# Changes to a nanobody against a Clostridium DUF6075 family protein

The target was a DUF6075 family protein from an unclassified Clostridium, possibly a single domain of it.

Target sequence: MKFLSKEHEERFNQCILKDRTASTDVERYALFYILSGSKDIWRKGVEKFYSFENQGILKSGLRIDLCTSSRASIKLAFNLYNGATIGKDISVMDIFTSLDTENKKLALTAIEYRVMGCK

Starting nanobody, numbered sequentially along the chain: QVQLQESGGGLVQPGGSLRLSCAASGRTISDYDGSWFRQAPGKEREFVATARRGSGRTFYADSVQGRFTVSRDNAKNTVYLQMNSLKPEDTAVYYCAISEDGGRIRPDGYWGQGTQVTVSS

Predicted complex (target, then binder):
């Protein structure tokens, strides 16, 4: 995986360690890549979007105050995780027209890893 | 009203096979992950297997990897657990669950009443 910064990689590794994520778990790798790569999402707290207790996504996170780009990133992350189609405007074009440049980079990397299994 | 009905449990000898079924009503399982859990006497309920919605990717507990296969049939609205090479330690009540959260420890969703599997000589 190519990280946006050293800080992004450090945040990602915090999620992996806390979750005890297996190195073969592309679903959670792609999820944590997105959740750790956005400053807006990270400041809100990963626990708003993911339960470490249940090891599952939290749909209620989409109800908090998020900018358009962050909301689209979360919708994509949840879809990459288990196929969830939460809310409206979940098409590829809906998501990508809502993403800013940095979140587009996160999205493309996460999709590649999730689909191809590349590291 | 969502209902999950497990079936296919029973008594089987070590090395034998069983196929569990979990028929859902009130919801279309294509919108959910389908999971199996089990609880042996005096033990906590533990994860067995999950079949994800969409791609159908599967996950298994280490203790059943290679012996059990989870699958789904959306047309029959049913989740299956094929259990091969059964061992006495597989003896438990097996529970079906469906959920949207993709949880692997305690999915937040709907649960069946369970079906008994007993593996003994």

All structures and binding effects described here were computed, not measured in a laboratory.

## Round 1: I105R

I105R in the binder's CDR3 was expected to raise affinity for the target. Isoleucine had packed against target N54 and Q55. Arginine kept the packing and backbone pairing with N54 and added a hydrogen bond to the backbone of target E53, although binder R106 lost a bond to N54. A long hydrogen-bond donor probably suited this polar loop better. The variant became the current lead.

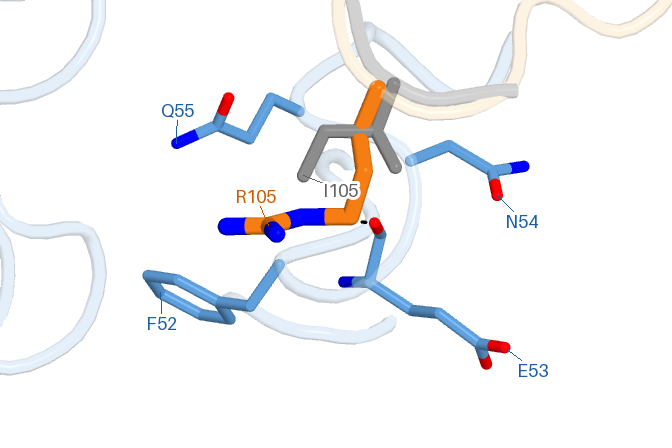
I105R near target F52, E53, N54 and Q55, with the old side chain gray, the new one orange and target residues blue. Here and below, any dashes link polar atoms that lie close in one sampled model; the text goes by what most predictions agree on, which may be fewer bonds.

## Round 2: R104T

The R104T variant was predicted to bind worse than the current lead. In CDR3, arginine had formed a salt bridge with target D25 while lying near the like charge of R28. Threonine hydrogen-bonded to target R28 and Q55 instead. Elsewhere, binder R52 took up both the D25 bridge and the proximity to R28, and binder D33 and R52 lost contact with target N82. That loosening may have outweighed the new bonds. The change was dropped.

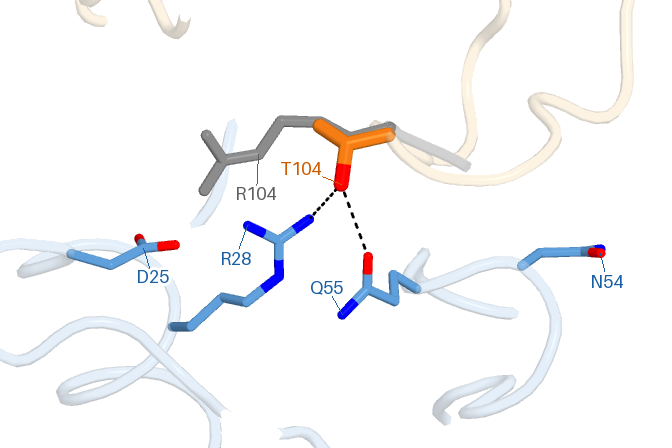
R104T with target D25, R28, N54 and Q55.

## Round 3: R104Y

For R104Y, the computed verdict was detrimental. Tyrosine could not replace arginine's salt bridge to target D25, but the variant had no reliable modelled placement, so the cause remained uncertain. The current lead stood.

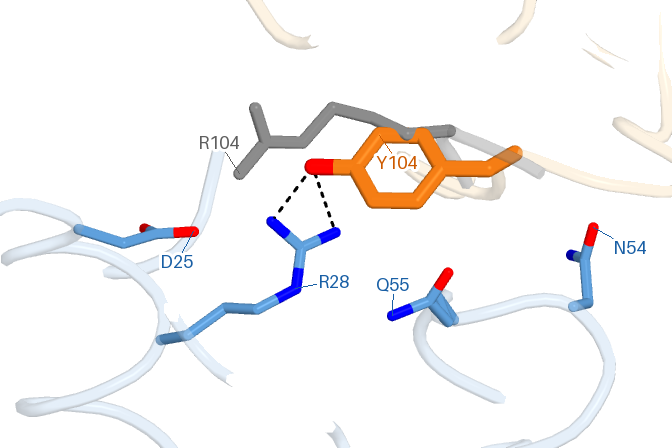
R104Y with target D25, R28, N54 and Q55.

## Round 4: R104Y+R105K

R104Y+R105K was expected to lower affinity. Binder Y104 lay against target R28 and kept the backbone pairing with N54, but the D25 salt bridge was gone. Binder K105 only packed on N54, without arginine's backbone bonds to target E53 and N54. Binder D101 and R106 gained bonds to N54, apparently too little to compensate. Neither change was kept.

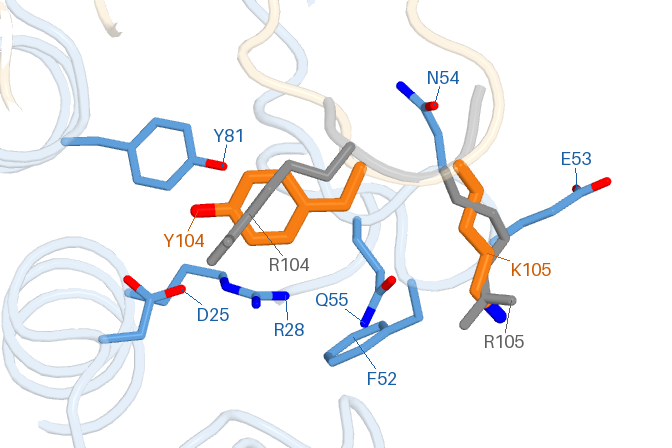
R104Y+R105K with target D25, R28, F52, E53, N54, Q55 and Y81.

## Round 5: R105S

The R105S variant bound less well in the prediction. Serine packed on target N54 and hydrogen-bonded to Q55, but gave up the bonds to the E53 and N54 backbone. Binder R53 also lost contact with target N82 and G83. Arginine stayed, its reach and multiple donors seemingly worth more than polarity alone.

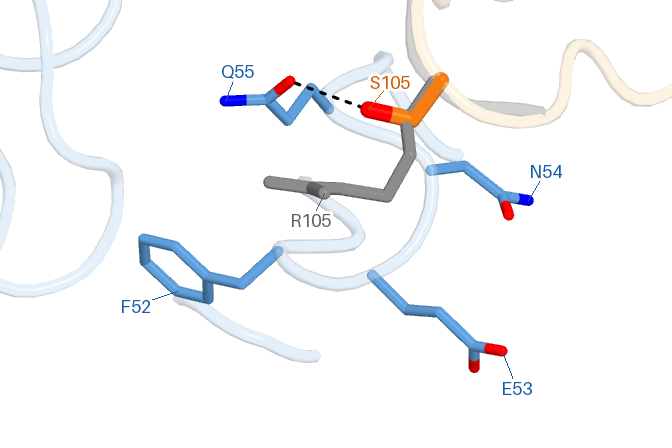
R105S beside target F52, E53, N54 and Q55.

## Round 6: F59Y+G102K

The predicted effect of F59Y+G102K was severely detrimental. In the current lead, F59 in CDR2 packed against target E27, and the backbone of G102 in CDR3 hydrogen-bonded to target Y81. The variant could not be placed with confidence. Lysine may have crowded a spot that glycine fitted closely, though the tyrosine could also have contributed. Both were discarded.

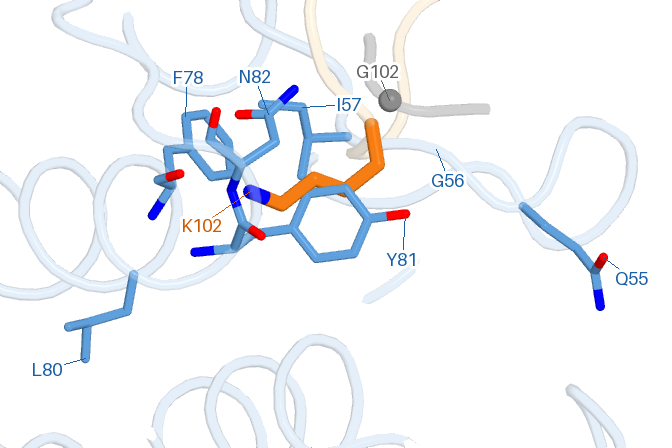
G102K, laid onto the earlier design's pose, with target Q55, G56, I57, F78, L80, Y81 and N82.

## Round 7: R57L+F59M

R57L+F59M in CDR2 was expected to improve affinity. Binder R57 had sat near target R114, positive beside positive, whereas leucine only grazed it. Methionine packed against target E27 as phenylalanine had. At target N82, binder D33 gained packing and binder R53 lost a hydrogen bond. Relief of repulsion was a plausible explanation, but neither change was tested alone. The pair entered the current lead.

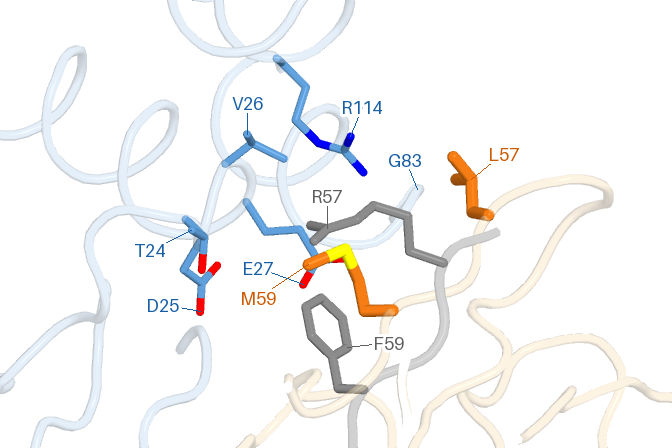
R57L+F59M with target T24, D25, V26, E27, G83 and R114.

## Round 8: R52T

The R52T variant was modelled as binding far worse. Threonine at this CDR2 position still packed on target N82, but was too short and uncharged to keep arginine's salt bridge with target E27. New CDR3 hydrogen bonds to target R28 and F52 did not rescue it, suggesting that the bridge was a major anchor. Arginine was retained.

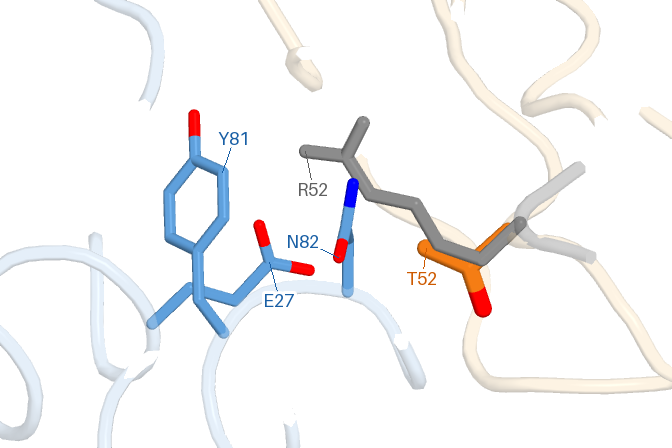
R52T with target E27, Y81 and N82.

## Round 9: G102F+R106Y

G102F+R106Y drew a strongly unfavorable computed verdict. Binder G102 had bonded to target Y81, while binder R106 had formed a salt bridge with target E53 and lain along N54. No dependable structure emerged. A ring crowding position 102, the lost charge at 106, or both could have been responsible. The pair was rejected.

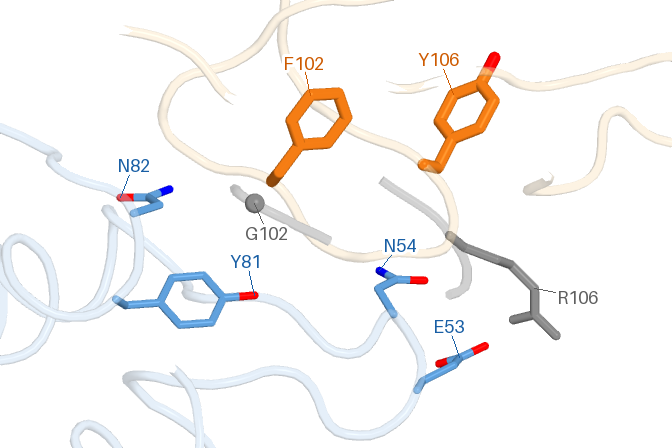
G102F+R106Y with target E53, N54, Y81 and N82.

## Round 10: G102Y+R104S

G102Y+R104S was expected to reduce affinity sharply. It put a bulky ring where the binder's backbone met target Y81 and removed the arginine that, in the current lead, bridged to target D25 and E27. The binding geometry was again uncertain, and the two effects could not be separated. The current lead was unchanged.

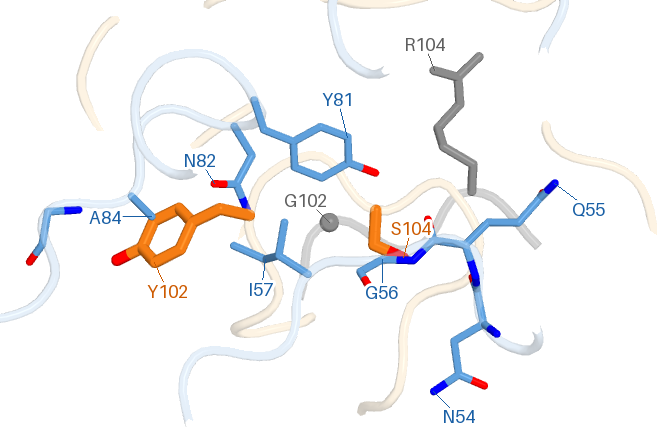
G102Y+R104S, laid onto the earlier design's pose, with target N54, Q55, G56, I57, Y81, N82, A84 and T85.

## Round 11: R52Y+D108Q

The R52Y+D108Q variant was predicted to bind more weakly. Binder Y52 packed on target E27 and N82, but offered E27 a neutral hydrogen bond in place of a salt bridge. In CDR3, Q108 packed and hydrogen-bonded with target N54, which aspartate had only brushed. As in round 8, added contacts seemed not to repay the lost charge pair. Neither change was carried forward.

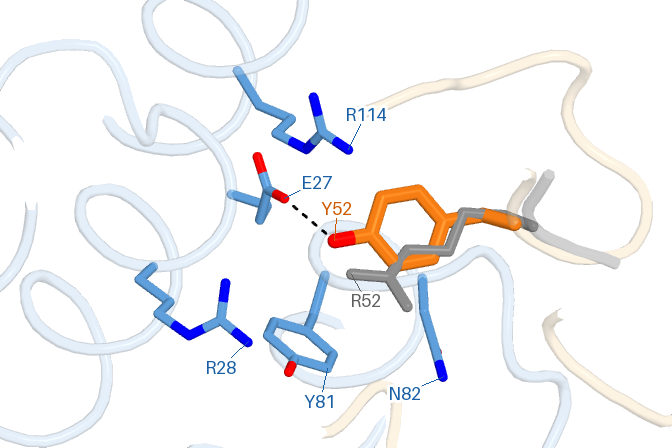
R52Y with target E27, R28, Y81, N82 and R114.

## Round 12: D101N+R104T

For D101N+R104T in CDR3, the computed verdict was strongly beneficial. Binder N101 kept the backbone pairing with target I57, packed on I57 instead of G56, and added a hydrogen bond to the backbone of K59. An amide can donate such a bond, while a carboxylate cannot. Binder T104 traded salt bridges with target D25 and E27 for hydrogen bonds to R28 and Q55, replacing a like-charge pairing at R28. Binder R52 now lay near R28, but also packed and hydrogen-bonded with target Y81.

R104T alone had lowered predicted affinity in round 2, before R57L+F59M was present, and D101N was never tried alone. The gain therefore belonged to the pair in this background. It became the current lead.

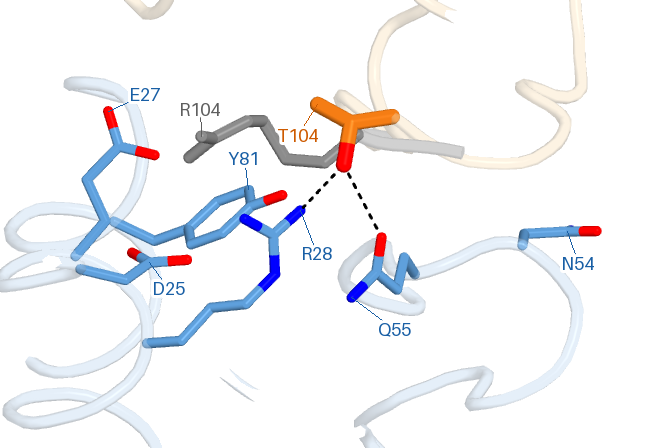
R104T with target D25, E27, R28, N54, Q55 and Y81.

## Round 13: R52T+G102A

R52T+G102A was expected to weaken binding greatly. It removed the arginine that engaged target E27, Y81 and N82, and added a methyl group where the binder's backbone bonded to Y81. The model found no trustworthy arrangement. Because R52T had already been costly alone, this said little about alanine at 102. Both were set aside.

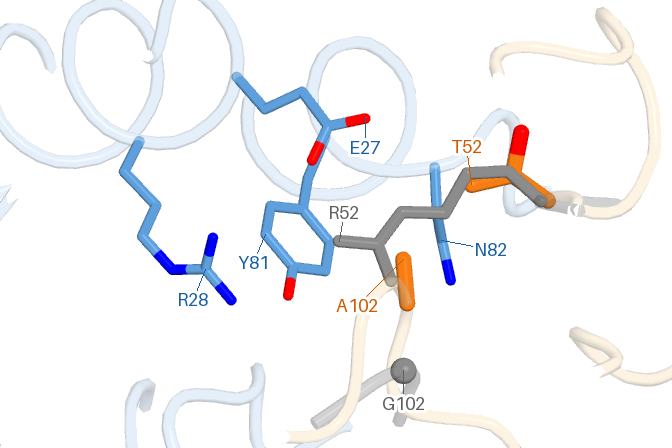
R52T+G102A, laid onto the earlier design's pose, with target E27, R28, Y81 and N82.

## Round 14: D33L

The D33L variant was predicted to bind much worse. This CDR1 aspartate had packed against target N82 and hydrogen-bonded to it. Leucine's side chain could not make that bond, a likely cause, although the variant's placement was too uncertain to confirm it. Aspartate stayed.

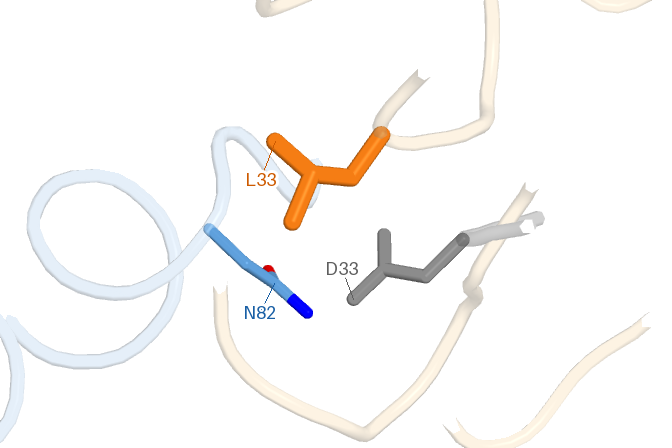
D33L with target N82.

## Round 15: R53H

The modelled verdict on R53H in CDR2 was heavily detrimental. Arginine had lain against target G83 and A84, whereas histidine held no steady contact. Binder L57 also lost its packing on target N82, and binder E100 its packing and salt bridge with target K59. The long side chain probably helped seat the neighboring loops, so it was kept.

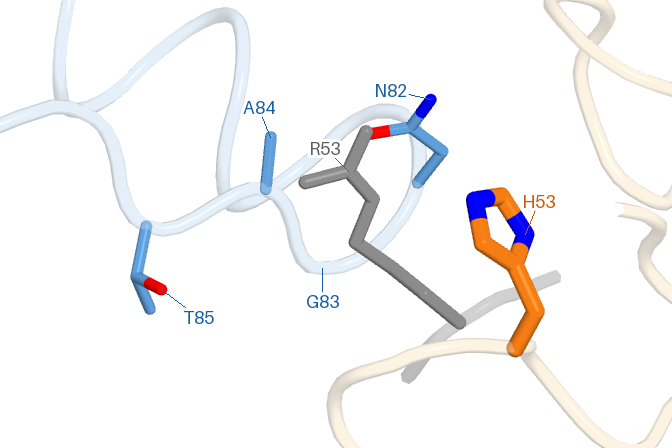
R53H with target N82, G83, A84 and T85.

## Round 16: T104I+R105Y

T104I+R105Y was expected to lower affinity substantially. Binder T104 had hydrogen-bonded to target R28 and Q55, and binder R105 to the backbone of target D19 and F52. Isoleucine lacked the hydroxyl and tyrosine lacked arginine's several donors, but with no convincing modelled complex, neither could be singled out. The pair was not adopted.

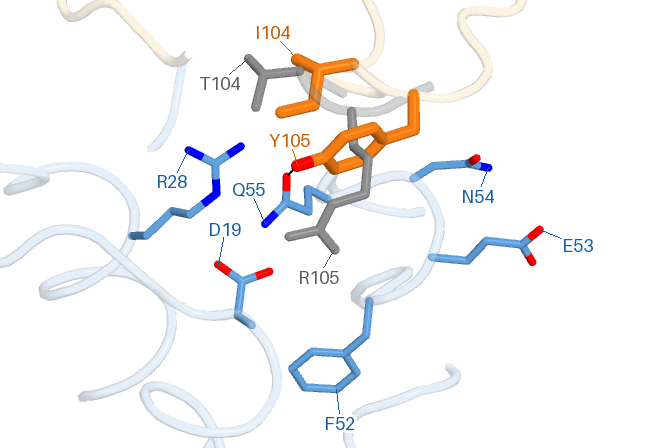
T104I+R105Y with target D19, R28, F52, E53, N54 and Q55.

## The resulting design and what the target favored

The best design came from round 12 and carried R57L+F59M+D101N+R104T+I105R. It was predicted to bind far better than the starting nanobody, with a confidently modelled interface.

Final sequence: QVQLQESGGGLVQPGGSLRLSCAASGRTISDYDGSWFRQAPGKEREFVATARRGSGLTMYADSVQGRFTVSRDNAKNTVYLQMNSLKPEDTAVYYCAISENGGTRRPDGYWGQGTQVTVSS

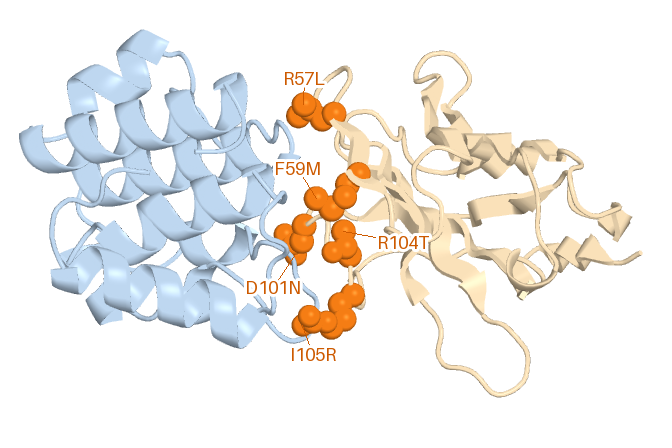
The whole final complex, with the target pale blue, the binder pale orange and side chains that differ from the start as orange spheres.

The predictions favored a largely polar interface. In CDR1 and CDR2, they favored aspartate at 33 to hydrogen-bond with target N82, arginine at 52 to pair with E27, and arginine at 53 to lie along G83 and A84. Leucine at 57, uncharged near target R114, was preferred together with methionine at 59.

In CDR3, they favored backbone pairing with target N54, Q55 and I57, supported by hydrogen-bonding side chains: arginine at 105, and asparagine at 101 combined with threonine at 104. Binder E100 supplied a salt bridge to target K59 but was never varied.

The predictions argued against removing the charge at binder position 52, shortening 53 or 105, making 33 hydrophobic, or placing tyrosine at 104. Glycine looked safest at 102, beside target Y81, although every replacement there came with a second change.